# A nanobody against the helices and loops of a DinB family protein

This site on the DinB family protein from Halalkalibacter oceani posed a mixed chemical problem. Its helices presented histidines among hydrophobic side chains, while the neighboring loops offered backbone polar groups, a methionine, a phenylalanine and an arginine. A binder had to cover nonpolar surface without leaving polar groups buried and unpaired.

Target sequence: MALVPFSYARKAILQVVTSIDEDKLDFVPAGFANSIRWNVGHLLVIADRNLRHAANYQPVVPDHYTSFFDMGTAPAQWTDEPPSTADLIKYAEAQLEAVERISANGCDLPLAKTFNLRGTTFTTLSDLLGFLSYHEGLHLGACKLIKKNAGA

Starting nanobody (VHH): QVQLVESGGGLVQAGGSLRLSCAVSGRTLDIGFMGWFRQAPGKEREFVATIAWEVGNALYADSVKGRFTISRDTAKNMVFLQMNSLKIEDTALYYCAVGFDPFPLYLFSAEEYDYWGQGTQVTVSS

Here is the predicted structure of the unmutated complex.
Amino acid sequence: MALVPFSYARKAILQVVTSIDEDKLDFVPAGFANSIRWNVGHLLVIADRNLRHAANYQPVVPDHYTSFFDMGTAPAQWTDEPPSTADLIKYAEAQLEAVERISANGCDLPLAKTFNLRGTTFTTLSDLLGFLSYHEGLHLGACKLIKKNAGA
Amino acid sequence: QVQLVESGGGLVQAGGSLRLSCAVSGRTLDIGFMGWFRQAPGKEREFVATIAWEVGNALYADSVKGRFTISRDTAKNMVFLQMNSLKIEDTALYYCAVGFDPFPLYLFSAEEYDYWGQGTQVTVSS
């Protein structure tokens, strides 16, 4: 079921966040545009946006997170204090719980609103969770590389 | 197949302005990011600016922040670089680039961009 890879990936990235010193969450290695904090926030923003296509999904991520974590943002250009680590963990767990709730009767359910993303049509919750699990994996890989560059 | 054509380069006095344009043809759906890079003689190609195609957010190299502005026209499949307060150090061949990965890991790195233009020369004189 598509819920299992999504849940696994979300828990894996939270393990990276909790295993690293707080002062290293904002480290940006040479050649990188972003930090571990940015990658976690980005997962939340993209998932919340895309999950709005699912039936009965209630968004859990504060709207202002987009100014910090949307595509084409970066820590170096933040003008306000970013969301705290505690808040990021809170919303990451709340979002996983919301996904579990809408998946309670299986993942082959049709989306409330089908959509096309980059030539791929998404019609079921399973399609969407498969994409979000792929996206989680990309940013988990980024976090691992940043962690290695930070010496943690 | 994707092709990128830059224009708007030239000779300008220090403190002046130029506007570069880049037209994208061929595959124009699924653009993730478009960016500008530059290469001065004897130096490595360096990142200048990038724009997230769908949402319009922009990122800049520190050396150009506050002076350069990247923008796009999604209806015309064009990206622009407005260069103000030009310095002699801005003299370079400026390349337009497109990346189709919507979630690139290293936006400031040339490897994240799939297709490149031929470049347009910008020369800043004293």

All structures and effects on binding were computed with a model, and none was measured. Residues are numbered sequentially along each chain, not by an antibody scheme. Each trial was made on, and compared with, the working design, meaning the best one so far.

## CDR1 and CDR2 against the target's loops

Trial 1 combined D30N/I31L/N57L. The binder's Asp30 and Ile31 in CDR1 had made backbone hydrogen bonds to target Arg118, with Asp30 also packing against it. Asn57 in CDR2 had hydrogen-bonded to the backbone of target Met71 and rested on Gly72. Predicted binding was far weaker, and the variant could not be placed reliably. Leucine cannot replace the side-chain hydrogen bond of Asn57, a plausible cause, although the mutations were not separated.

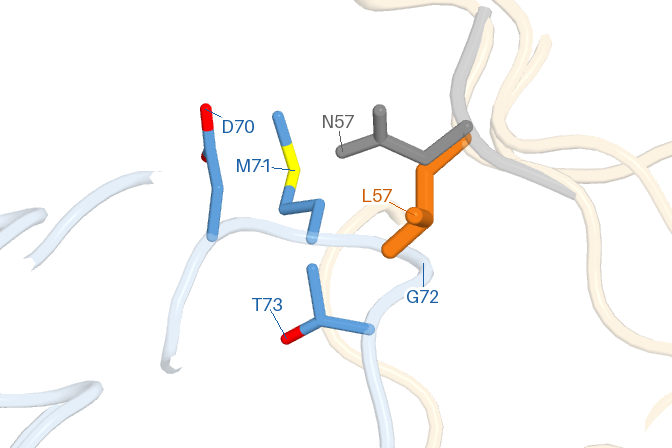
N57L laid onto the earlier design's pose near target Met71 and Gly72, with the old side chain in gray, the new one in orange and target residues in blue. Here and below, any dashes link polar atoms that lie close in one sampled model; the discussion ignores those that don't recur across predictions.

Trial 2 changed only Ile31, the backbone partner of target Arg118, through I31T. Predicted binding was about the same, and the mutation was not kept. Thr31 merely grazed Arg118, and binder Asp30 stopped packing against it, suggesting that these CDR1 contacts contributed little.

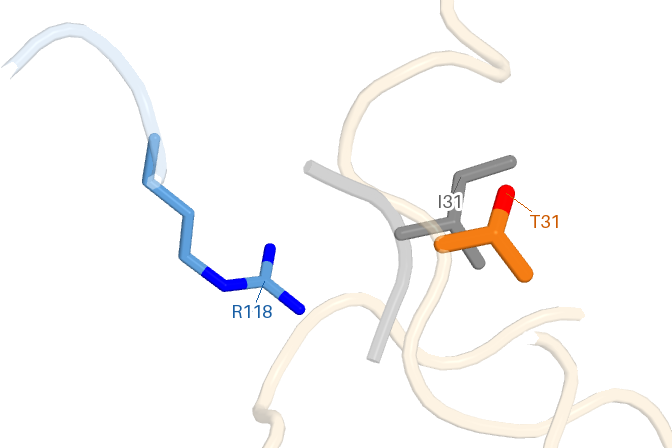
I31T beside target Arg118.

## CDR3 along the helices and Arg118

Trial 3 made L105M in CDR3, where leucine had packed against Ala142 on a target helix. There was no appreciable change in predicted binding, so leucine stayed. Methionine reached target Phe32 as well as Ala142, but either hydrophobic side chain apparently served.

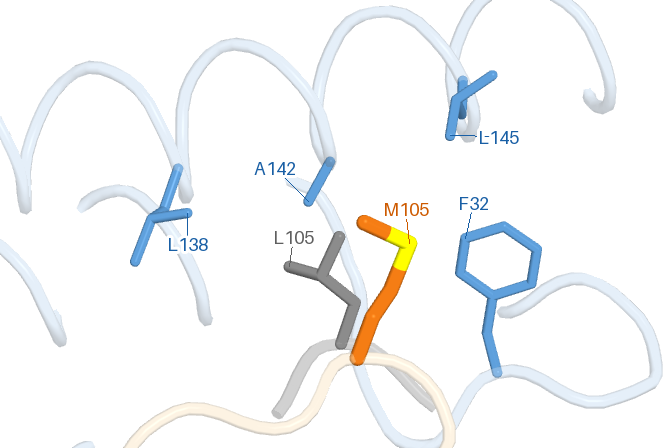
L105M among target Phe32, Leu138, Ala142 and Leu145.

Trial 4 introduced A58Y/F103H/Y106W. Ala58 in CDR2 had only brushed target Gly72 and Gln77. In CDR3, Phe103 had lain against the target's helical Phe131, His135 and Leu138, and Tyr106 against target Phe32. The variant was predicted to bind far more weakly, and no dependable pose emerged. A polar histidine may have suited the largely hydrophobic patch poorly, but the added bulk at either other position could also have been responsible.

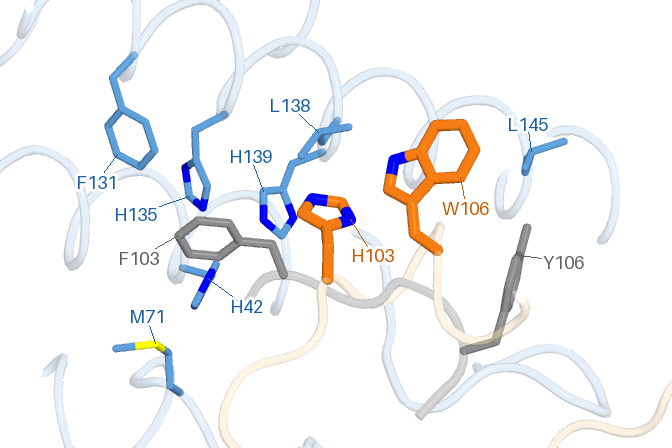
F103H/Y106W with target residues including His42, Phe131, His135 and Leu138.

In trial 5, P102M replaced a CDR3 proline that had rested against target Arg118. Predicted binding became stronger, and this variant became the working design. Met102 kept the Arg118 contact and extended to target Leu117 on a strand. The longer, flexible side chain probably covered nonpolar surface beyond the reach of proline's ring.

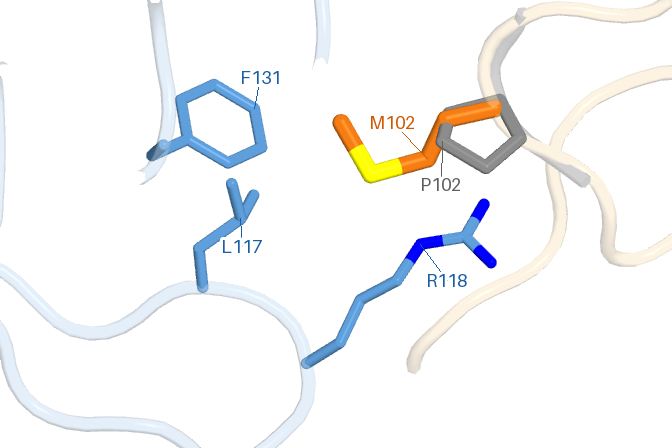
P102M near target Leu117, Arg118 and Phe131.

Trial 6 applied F100R to a CDR3 residue that had formed a backbone hydrogen bond with target Arg118. The result was stronger predicted binding, and Arg100 was carried forward alongside Met102. Its backbone bond persisted, while that from binder Asp30 to Arg118 disappeared. These contacts did not explain the gain.

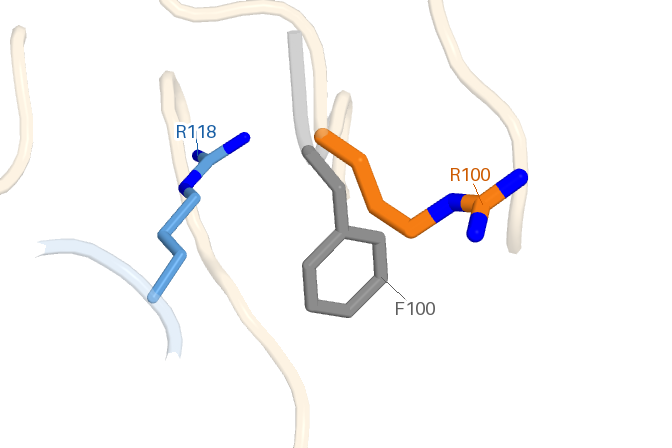
F100R next to target Arg118.

## Around the target's Met71 and Ala33 loops

Trial 7 tested D30E/F33S/F108M. The binder's Asp30 and Phe33 in CDR1 had packed against target Arg118 and Gly72, respectively, and Phe108 in CDR3 against target Ala33. Predicted binding weakened sharply. Glu30 and Met108 retained their partners, but Ser33 made no lasting contact, and binder Leu105 lost a contact with target Phe32. Removing the aromatic ring from Gly72 was a likely contributor, since glycine leaves its backbone open to a flat side chain, but this trial did not isolate it.

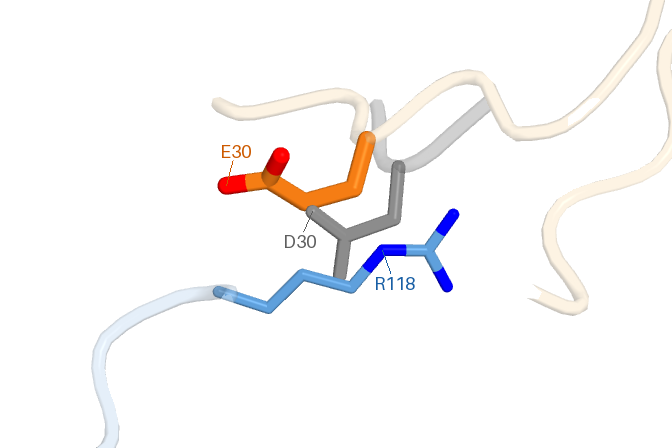
D30E alongside target Arg118.

Trial 8, A52G, removed the methyl group of a CDR2 alanine that had touched target Met71. Binding was predicted to be far weaker, and the arrangement of the complex became uncertain. The methyl may have filled a small space against the methionine, and glycine may also have made CDR2 too flexible.

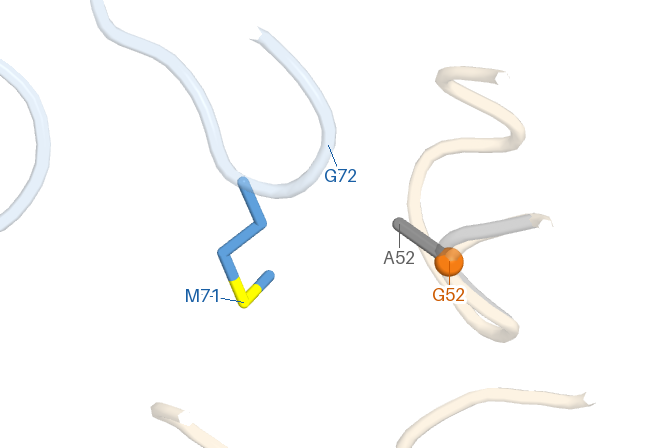
A52G superimposed on the earlier design's pose, with target Met71 and Gly72.

Trial 9 made L59Y in CDR2, where leucine had nestled against target Gly72, Thr73, Ala74 and Gln77. This gave much weaker predicted binding, with no trustworthy pose to inspect. Tyrosine's longer, rigid ring and hydroxyl probably fitted this stretch less well than leucine did.

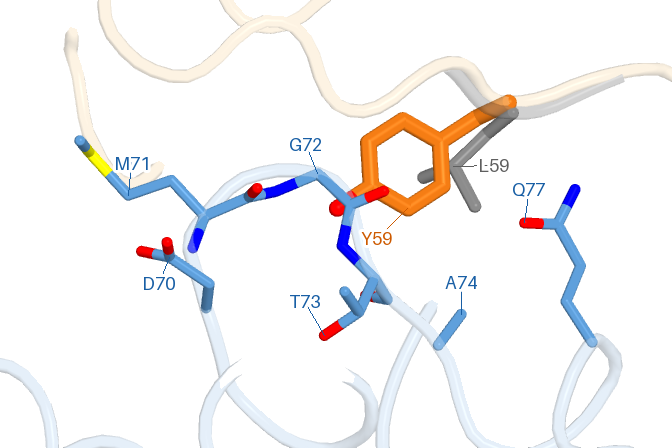
L59Y laid onto the earlier design's pose beside target Gly72, Thr73, Ala74 and Gln77.

In trial 10, L107N altered a CDR3 leucine that had only skimmed target Ala33. Predicted binding was far weaker. Asn107 had no stable target contact, and although binder Ala58 gained a backbone hydrogen bond to target Gln77, packing suffered elsewhere. The binder's Phe33, Phe103 and Leu105 parted from target Gly72, Leu138 and Phe32, respectively. Such scattered losses suggested that Leu107 helped hold the binding loops in shape.

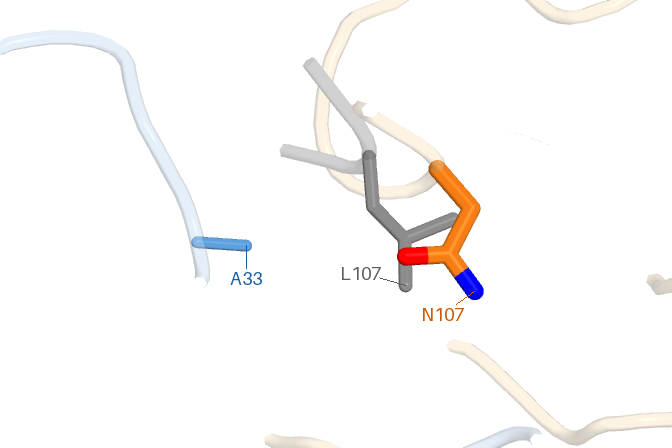
L107N near target Ala33.

## The start of CDR3 and the tip of CDR2

Trial 11 lengthened an acidic CDR3 side chain through D101E; Asp101 had made no persistent contact with the target. Predicted binding stayed roughly level, and the working design was unchanged. Glu101 lightly touched target Tyr134 and Leu138, and binder Phe103 picked up target Ile46, apparently to little benefit.

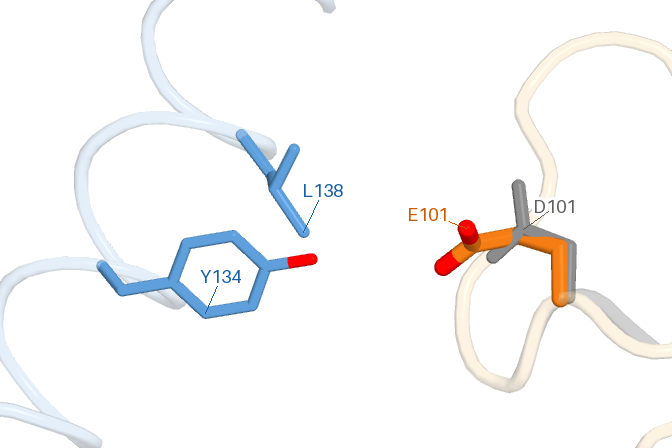
D101E with target Tyr134 and Leu138.

Trial 12 included the same mutation in V55T/G99H/D101E. Val55 in CDR2 had packed against target Asp70 and Met71, while neither Gly99 nor Asp101 in CDR3 had engaged the target consistently. Predicted binding was stronger, and all three mutations joined the working design. Thr55 still lay against Met71 and now hydrogen-bonded to its backbone. His99 found no steady partner, Glu101 grazed target Arg118, and binder Phe103 again reached Ile46.

Threonine resembles valine in shape but carries a hydroxyl, so the new bond offered a reasonable explanation, especially as D101E alone had been neutral. An effect of His99 on the loop, or of the combination, could not be excluded.

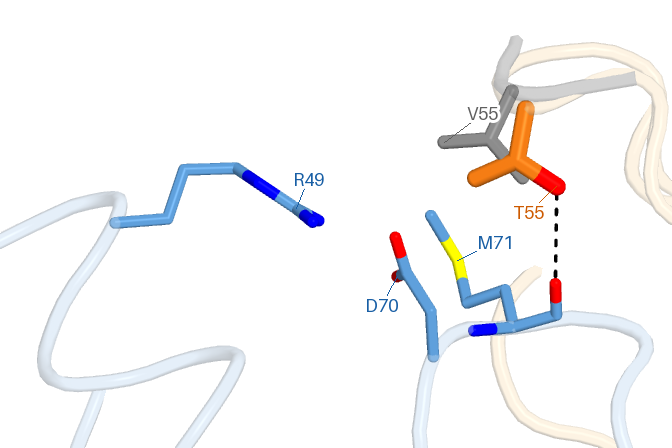
V55T near target Arg49, Asp70 and Met71.

## CDR1 and CDR2 around Arg118 and Met71

Trial 13 placed an aromatic ring in CDR1 with G32Y, where glycine had made only slight contact with target Arg118. Predicted binding was essentially unchanged, and glycine was retained. Tyr32 packed against Arg118 and hydrogen-bonded to it, and binder Phe33 gained target Met71. However, binder Arg100 lost its backbone bond to Arg118, and Met102 traded target Leu117 and Arg118 for Phe131 and Tyr134. The gains and losses may have cancelled.

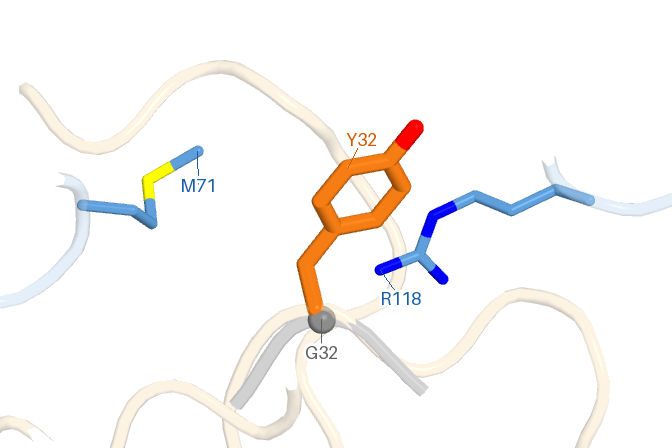
G32Y with target Met71 and Arg118.

Trial 14, N57Y, replaced the CDR2 asparagine that had bonded to the backbone of target Met71 and touched Gly72. The variant showed weaker predicted binding. Tyr57 spread across target Ser67, Asp70, Gly72 and Thr73 but lacked the hydrogen bond. Broader packing seemingly could not make up for that polar link, which leucine in trial 1 could not have supplied either.

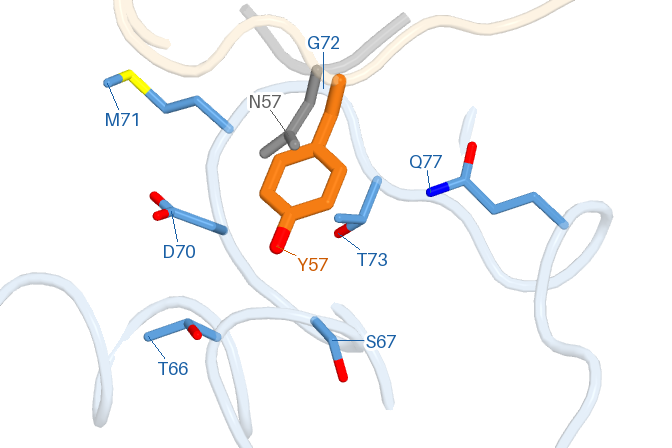
N57Y beside target residues including Ser67, Asp70, Met71, Gly72 and Thr73.

Trial 15 combined A52V/L59I/Y106F. In the binder, Ala52 had touched target Met71, Leu59 had covered Gly72, Thr73, Ala74 and Gln77, and Tyr106 had met target Phe32. Predicted binding came out weaker. Val52 stayed on Met71, Ile59 lost Ala74, and Phe106 touched target Gly31 as well as Phe32. Binder Thr55 lost its hydrogen bond, while Phe33 and Phe103 left target Gly72 and Ile46, respectively. The new beta-branched side chains may have shifted CDR2, though no single mutation could be blamed.

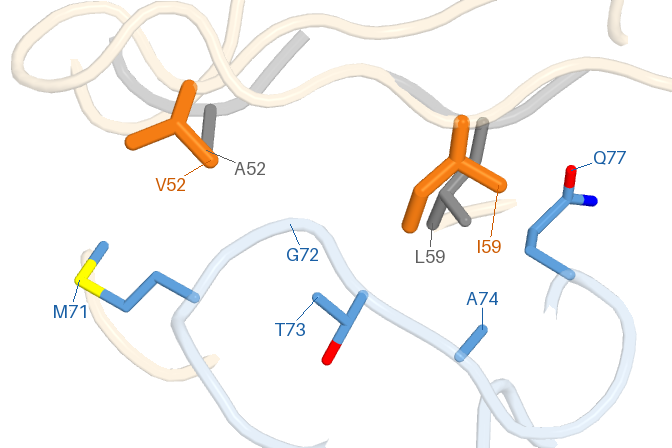
A52V/L59I against target Met71, Gly72, Thr73, Ala74 and Gln77.

Trial 16 tried G32I at the CDR1 glycine that had brushed target Arg118. Predicted binding remained about the same, and the mutation was not adopted. Ile32 packed against Arg118, binder Phe33 gained target Met71, and Met102 gained Phe131 and Tyr134. Meanwhile, binder Arg100 lost its backbone bond, and Met102 and Phe103 left target Leu117 and Ile46, respectively. As with tyrosine, bulk here appeared to redistribute contacts without net benefit.

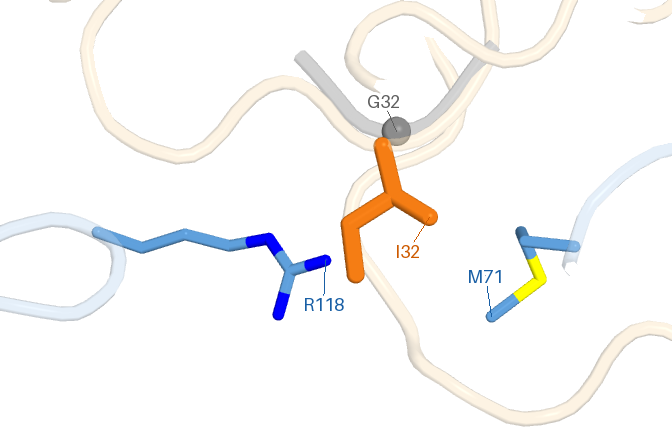
G32I near target Met71 and Arg118.

## The whole interface

The best design came from trial 12 and carried V55T/G99H/F100R/D101E/P102M. Its predicted binding was far stronger than that of the starting nanobody, and its interface was modelled with confidence.

Final sequence: QVQLVESGGGLVQAGGSLRLSCAVSGRTLDIGFMGWFRQAPGKEREFVATIAWETGNALYADSVKGRFTISRDTAKNMVFLQMNSLKIEDTALYYCAVHREMFPLYLFSAEEYDYWGQGTQVTVSS

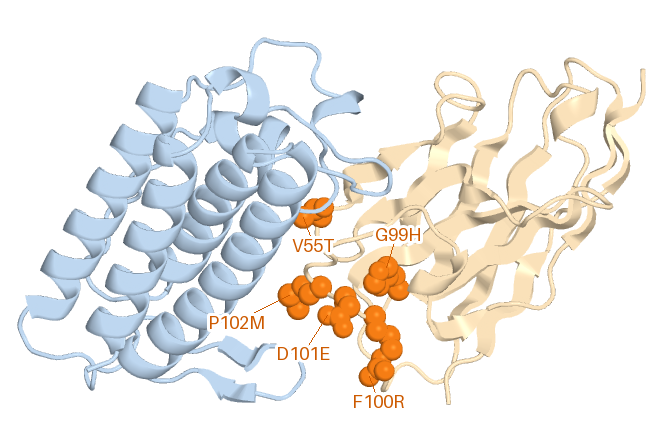
The final complex, with the target in pale blue, the binder in pale orange and side chains that differ from the start as orange spheres.

Around the target's Met71 loop, the predictions favored a close fit combined with hydrogen bonds to the backbone. The binder supplied these through short polar side chains at Thr55 and Asn57, a small Ala52, an aliphatic Leu59 and an aromatic Phe33. In CDR3, the favored design placed aromatic Phe103 against the helices, flexible Met102 against target Leu117 and Arg118, and the largely hydrophobic Leu105, Tyr106 and Phe108 around target Phe32 and Ala33. Arginine was preferred to phenylalanine at binder position 100, for unclear reasons.

The predictions argued against glycine at binder position 52, tyrosine at 57 or 59, and asparagine in place of Leu107, even though that leucine hardly met the target. Extra contacts from binder positions 32 and 105 brought no clear advantage. Overall, they favored keeping the existing fit and backbone hydrogen bonds over simply touching more of the target.